Q: The target is the flagellar assembly factor FliW from Paenibacillus: MIISTSIWGDIEVNEKEVYRFEKGIPGFEETIEFVLLDQNEAPFYYLQSLQQKELSFVLVDPFIFYPEYEFELPDSETEELEIGSNLVVRSILTLHEQVENSTINLLAPLVFNPDNRQAKQVILHQTTYQTKHPLQPTKEDETIRSKEGE

The starting design is an 83-residue minibinder: GEDEVEPLEEYVFRFRDEDGDESVLIMTTHRRRRPDGLRLFLTPRGTRPVSVSEEAKQVARRAVIAQLRELMRERGSPLALLV

Predicted complex (target, then binder):
């Protein structure tokens, strides 16, 4: 299918990448249908509104940035989304001019069911996770000499 | 089974150490059934012990941040991606 976007113009997308947020995303409840695009840029993804060409969220795999990240998805949420064997977890990335100061929303991950194409922003409870966790936890981590690959 | 651990997604980071030897860090997201829900977590593993060190994970993070910086340069202002 062809969709209109402000970032990329008209693009061809696989209909299997279209998800419904039946309750919308908080603050953007008027748009329900989004396409989850990877543009061959894993672990970065885009959540593009089908209804508002100017609305796109940048998503990341939170576990890559925070390997110690873990949470429980309660039965109320798994039942609402009808989670079977497959699910996808992404977090909204808020970009900063200094990229390393960009933040990940670990408190309210997006959960996708690729089998029925439903999705929801789930707010975690009984957790110390916040809506703004930096990509680079401390500036001292930037000075550590490390090997780089591929 | 309610105690079974199932893999979800896997990311592979290839890098060369300071001696030029190839090293691979594999990050796999899992789900595990719990009495009241699903627990989601990641396990790192690698082809060598140094592949799963904290330094290797920082190398992977820096590589991903460098990739993001390049994507933002290609697409213009960082603020254009917040809408």
């Amino acid at each position: 299918m062809i969709i209109s976007t402000s970032i990329w113009g008209d693009i061809e997308v696989n209909e299997k990448e279209v998800y419904r947020f039946e309750k919308g995303i908080p603050g953007f409840e008027e748009t329900i249908e989004f396409v989850l695009l990877d543009q061959n840029e894993a672990p970065f993804y885009y959540l593009q509104s089908l209804q508002q060409k100017e609305l796109s969220f940048v998503l990341v795999d939170p576990f890559i940035f925070y390997p110690e990240y873990e949470f429980e998805l309660p039965d109320s949420e798994t039942e609402e989304l009808e989670i079977g064997s497959n699910l996808v977890v992404r977090s909204i990335l808020t970009l900063h001019e200094q990229v390393e100061n960009s933040t990940i929303n670990l408190l309210a991950p997006l959960v996708f069911n690729p089998d029925n194409r439903q999705a929801k922003q789930v707010i975690l409870h009984q957790t110390t996770y916040q809506t703004k966790h930096p990509l680079q936890p401390t500036k001292e981590d930037e000075t550590i000499r490390s090997k780089e690959g591929e | 089974g309610e105690d079974e651990v199932e893999p979800l997604e896997e990311y592979v980071f290839r890098f060369r150490d300071e001696d030029g030897d190839e090293s691979v860090l594999i990050m796999t997201t899992h789900r595990r059934r719990r009495p009241d829900g699903l627990r989601l977590f990641l396990t790192p593993r690698g082809t060598r012990p140094v592949s799963v060190s904290e330094e290797a994970k920082q190398v992977a993070r820096r590589a991903v941040i460098a990739q993001l910086r390049e994507l933002m340069r290609e697409r213009g202002s960082p603020l254009a991606l917040l809408v």

How does it sit?

A: Its third strand pairs with the backbone of target F71 and L73, and its sheet covers target F63, I64 and L87. Its helix lies across target F44, F65, L93 and V99. All structures and binding effects here are computed rather than measured, so they may be mistaken.

Q: Take that design as the reference. What do the binder mutations E18->A and L42->P do?

A: Loop residue E18 has no stable partner, while L42, in the third strand, rests against target F63 and P67. Predicted binding is far weaker, with no reliable pose. Proline lacks a backbone NH and may distort the strand, though its effect is not isolated.

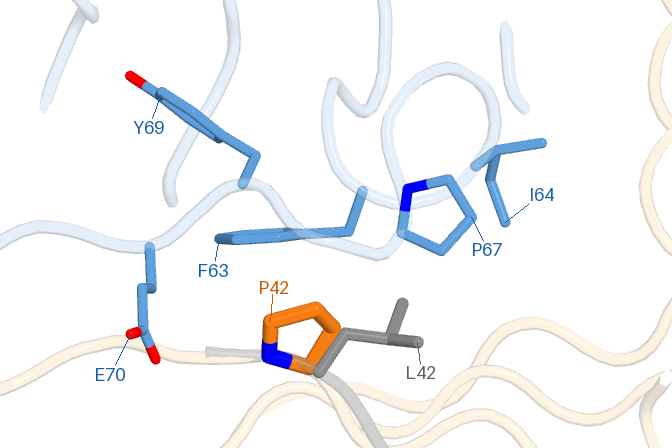
L42->P beside target F63 and P67, with the old side chain gray, the new one orange and target residues blue. Here and below, any dashes link polar atoms that lie close in one sampled model; the discussion ignores those that don't recur across predictions.

Q: What about R14->I, R31->E and R69->E?

A: R14 has no lasting contact, R31 hydrogen-bonds to the backbone of target G84 and S85, and R69 pairs with target E100. Predicted affinity falls sharply, and the binder's placement is uncertain. Two charge reversals plausibly suit this acidic target poorly.

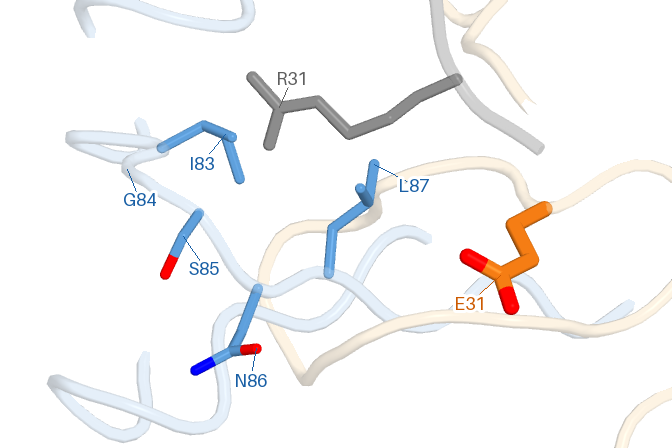
R31->E, overlaid on the earlier pose, near target G84 and S85.

Q: And R39->L with L40->I, in the third strand?

A: R39 forms a salt bridge with target E70, and L40 touches target F71 and L87. The modelled interaction gets much weaker. I40 keeps those contacts, but L39 cannot form the bridge, which may explain the drop.

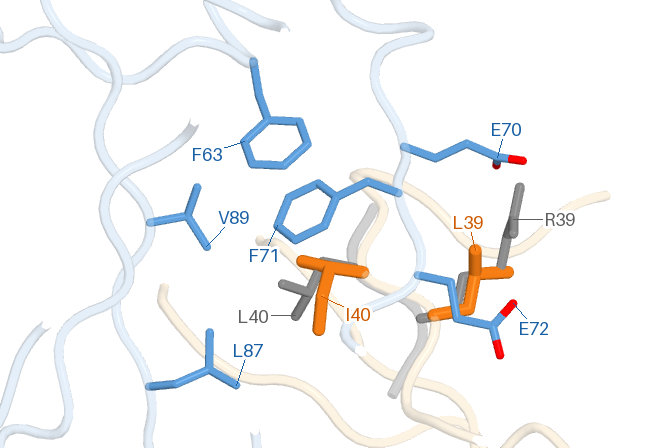
R39->L and L40->I near target E70, F71 and L87.

Q: How do F15->T, R16->Y and V59->H fare?

A: None of these strand and helix residues steadily touches FliW. The variant is far less likely to bind, by the model, and has no dependable pose. Replacing hydrophobic F15 and V59 might disturb the binder's own fold.

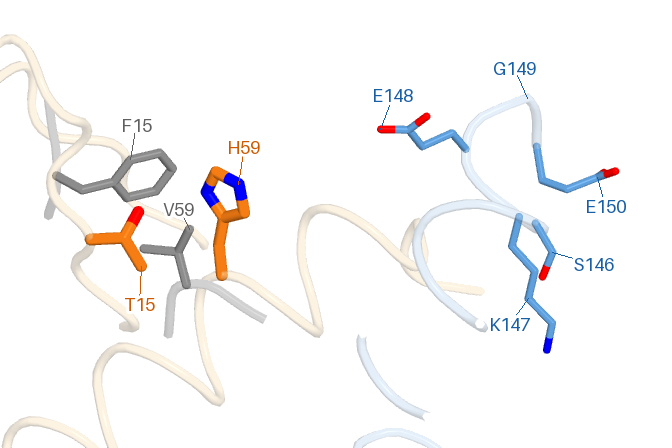
F15->T and V59->H with target S146 through E150.

Q: What happens with R14->Q, D36->S and L81->P?

A: Only D36, in a loop, has a stable contact, a backbone hydrogen bond with target D75. Predicted affinity is much lower. No clear pose emerges, leaving the cause unresolved.

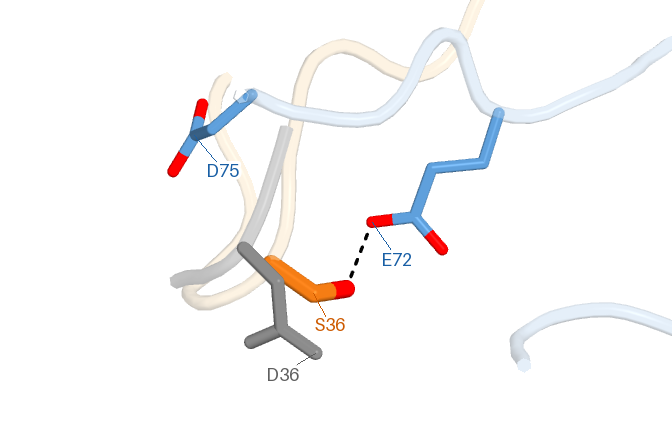
D36->S near target E72 and D75.

Q: And E6->V with A80->L?

A: Neither E6, in the first strand, nor loop residue A80 holds onto the target. Predicted affinity rises, and this variant becomes the reference. V6 grazes target S85, L80 has no firm partner, and binder G37 gains a backbone hydrogen bond to target E72. Removing a negative charge may help, but the contacts explain little.

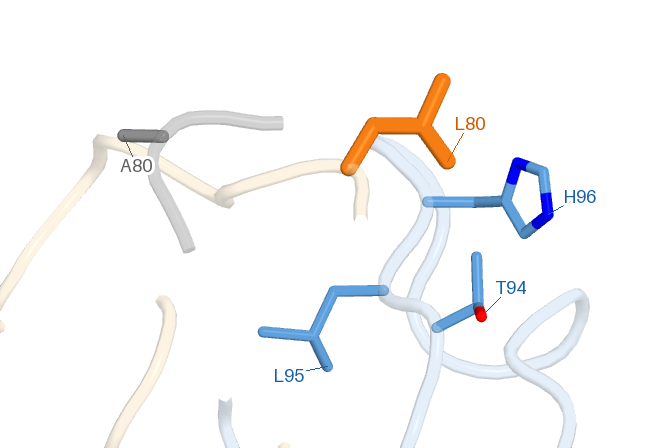
A80->L near target T94, L95 and H96, with the old binder overlaid on the new pose.

Q: What about L80->T and L81->S?

A: Both loop leucines lack consistent target contacts. Predicted binding is essentially unchanged, so the reference stays. The polar replacements find no partners either, suggesting tolerant positions.

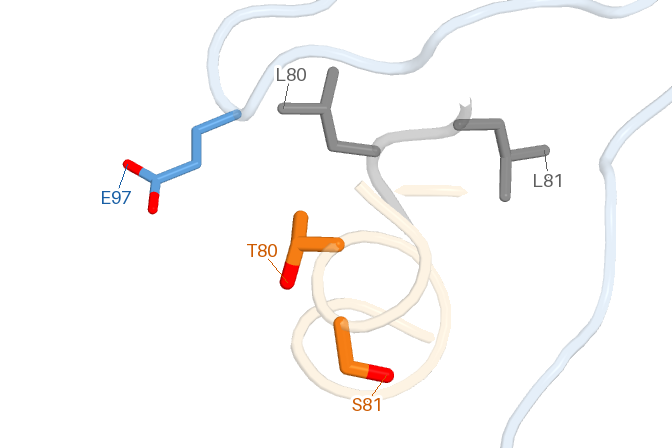
L80->T and L81->S near target E97, with the old binder overlaid on the new pose.

Q: How about L38->I and K57->Y?

A: L38 pairs with the backbone of target L73 and touches T78, while K57, in the helix, brushes target P67 and E68. Predicted affinity falls steeply. I38 keeps the pairing and Y57 meets P67, but binder R39 and F41 lose packing against target F71 and E70. Branching near the backbone at position 38 may shift the strand.

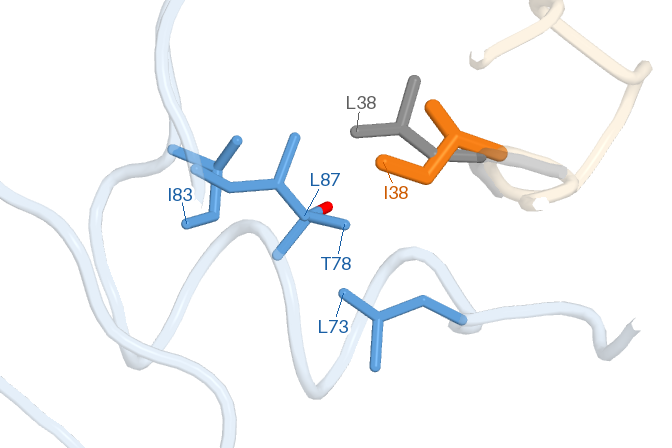
L38->I among target L73, T78, I83 and L87.

Q: What does L40->I do together with L42->N?

A: L40 touches target F71 and L87, and L42 touches target F63 and P67. The modelled interaction gets stronger, and both mutations join the reference. I40 preserves its contacts, while N42 stays against F63 and hydrogen-bonds to the backbone of P67. That bond may outweigh those binder Y11 loses to target Y45 and D61.

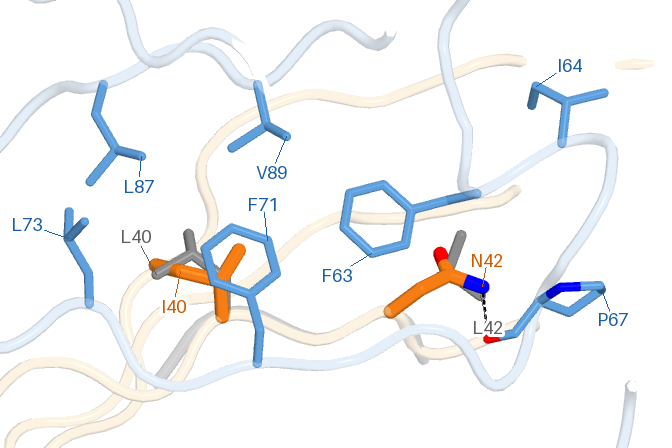
L40->I and L42->N with target F63, P67, F71 and L87.

Q: And N42->L with L82->S?

A: N42 holds that backbone bond, while L82, near the chain's end, only skims target F28. Predicted binding is much weaker. L42 touches target F63 and P67 without the bond, and S82 grazes target T94. This supports a role for asparagine, though L82->S could contribute.

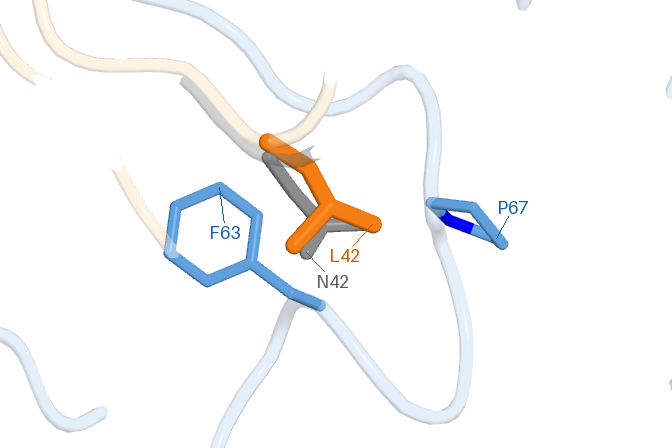
N42->L beside target F63 and P67.

Q: What comes of Y11->L and D36->N?

A: Y11, in the first strand, lies against target P43 and I64, and D36 bonds to the backbone of target D75. Predicted affinity is lower. N36 retains its bond, whereas L11 touches target P43 and D61 but misses I64, so losing the aromatic ring is the likelier cause.

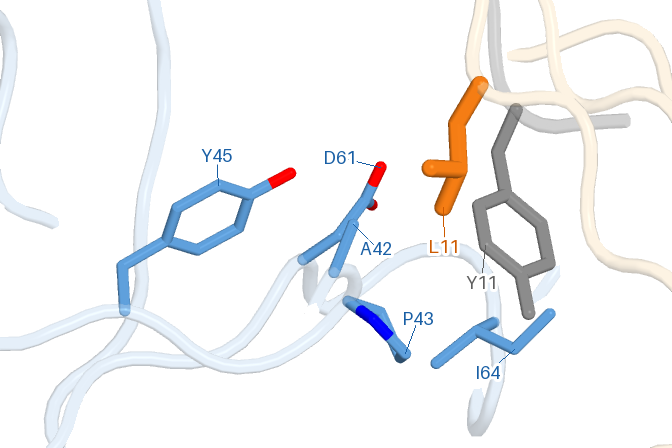
Y11->L near target P43, D61 and I64.

Q: What about L8->W, M27->W and L79->N?

A: In the sheet, L8 touches target L87, and M27 touches target I64 and P67. Loop residue L79 has no regular partner. The modelled interaction gets far weaker. Both tryptophans hydrogen-bond to the target backbone, but binder N42 loses its bond to P67, perhaps displaced by their bulk.

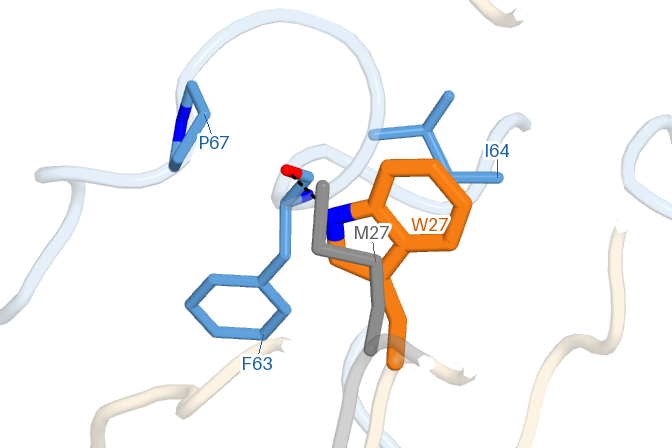
M27->W beside target F63, I64 and P67.

Q: And R62->Q with M72->L, in the helix?

A: R62 hardly reaches target Q136, and M72 contacts target L95, E97 and V99. Predicted affinity holds about level, and the reference is kept. Q62 hydrogen-bonds to Q136 while L72 retains only L95, so gain and loss may cancel.

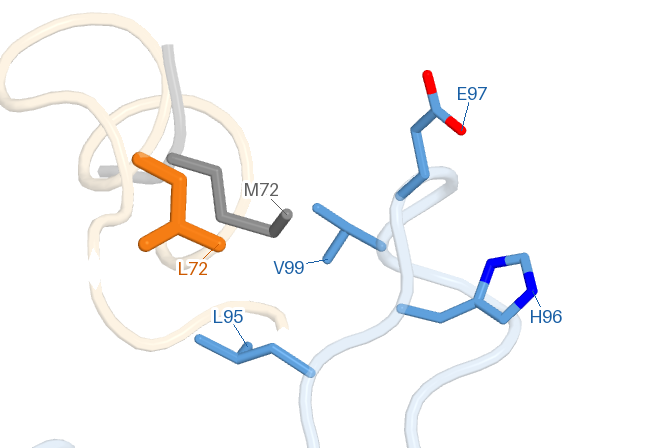
M72->L near target L95, E97 and V99.

Q: How do I40->F and Q58->N fare?

A: I40 sits against target F71 and L87, and helix residue Q58 hydrogen-bonds to target Q136. Predicted binding is weaker. F40 additionally reaches target L73, but the shorter N58 loses its bond. Either that loss or crowding by the ring could be responsible.

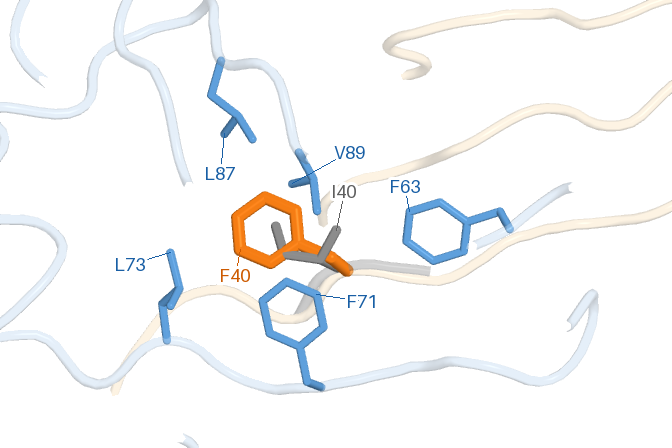
I40->F among target F71, L73 and L87.

Q: What about R31->E, E54->Q and L68->K?

A: R31 bonds to the backbone of target G84, E54 lies near target E142, and L68 nestles among target F44, L93, L95 and V99. By the model, this variant is much less likely to bind, with no trustworthy pose. Lysine in that hydrophobic patch is probably costly, and R31->E may be too.

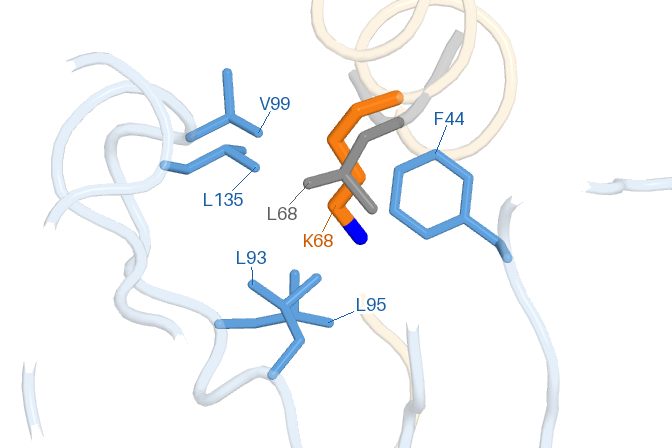
L68->K with target F44, L93, L95 and V99.

Q: And F41->Y, V64->E and L68->D?

A: Strand residue F41 has only glancing contacts, V64 meets target P43, F44 and F65, and L68 fills the neighboring patch. Predicted affinity is far lower, and no convincing pose forms. Burying two carboxylates against nonpolar side chains is a likely penalty.

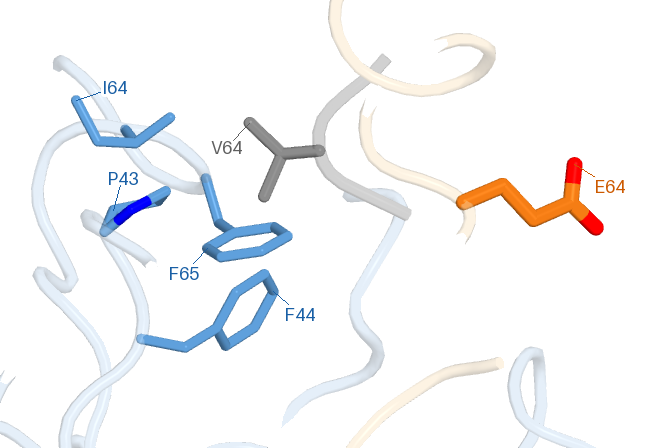
V64->E, overlaid on the earlier pose, near target P43, F44 and F65.

Q: What do E9->R and R69->Y do?

A: E9, in the sheet, forms a salt bridge with target R90, as R69, in the helix, does with target E100. Predicted binding is far weaker, without a settled pose. Neither replacement can keep its bridge, and R9 may repel R90.

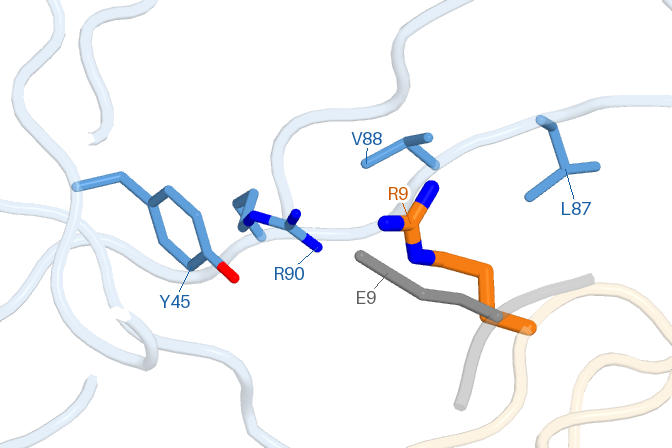
E9->R near target Y45, L87 and R90.

Q: How about D36->N, V64->A and M72->L?

A: D36 pairs with the backbone of target D75, V64 touches target P43, F44 and F65, and M72 touches target L95, E97 and V99. Predicted affinity is higher, making this the reference. N36 keeps its bond, A64 keeps F44 and F65, and L72 keeps L95. Binder I65 gains target F65 and E100, so the smaller alanine may let the helix settle differently, but no mutation can be credited alone.

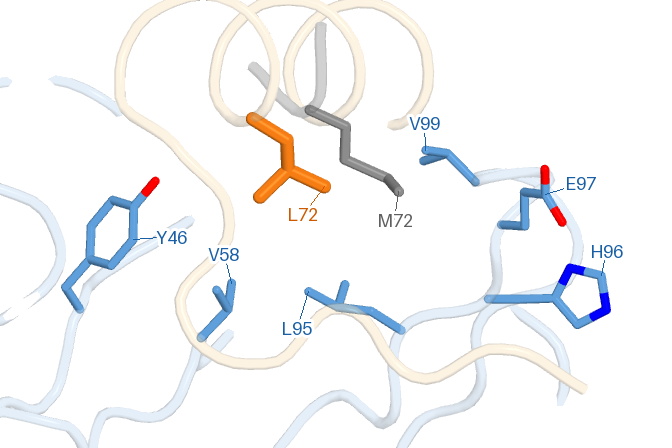
M72->L with target Y46, L95, E97 and V99.

Q: Which design is best overall?

A: That variant, whose predicted binding is far stronger than the starting design's. It carries E6->V, D36->N, L40->I, L42->N, V64->A, M72->L and A80->L: GEDEVVPLEEYVFRFRDEDGDESVLIMTTHRRRRPNGLRIFNTPRGTRPVSVSEEAKQVARRAAIAQLRELLRERGSPLLLLV

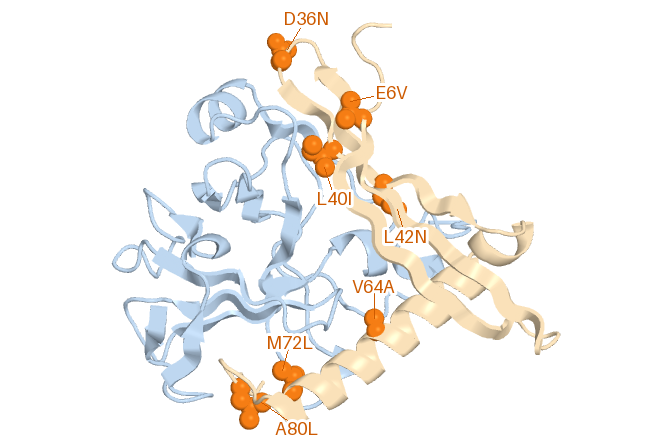
The final complex, with the target pale blue, the binder pale orange and side chains that differ from the start as orange spheres.

Q: What does this target want from a binder?

A: The predictions favor a strand paired with target F71 and L73, carrying leucine at binder position 38, an aliphatic residue at 40 and asparagine at 42 to reach the target backbone. In the binder's helix they favor a small nonpolar residue at 64 and hydrophobic ones at 68 and 72. Around these, they favor keeping binder Y11 and R31, along with the salt bridges from E9, R39 and R69 to target R90, E70 and E100.

Because the mutations come in groups, each preference is an inference. The predictions argue against charges on the helix's hydrophobic face, reversed charges at the interface, proline in the paired strand and bulky rings at binder positions 8, 27 and 40.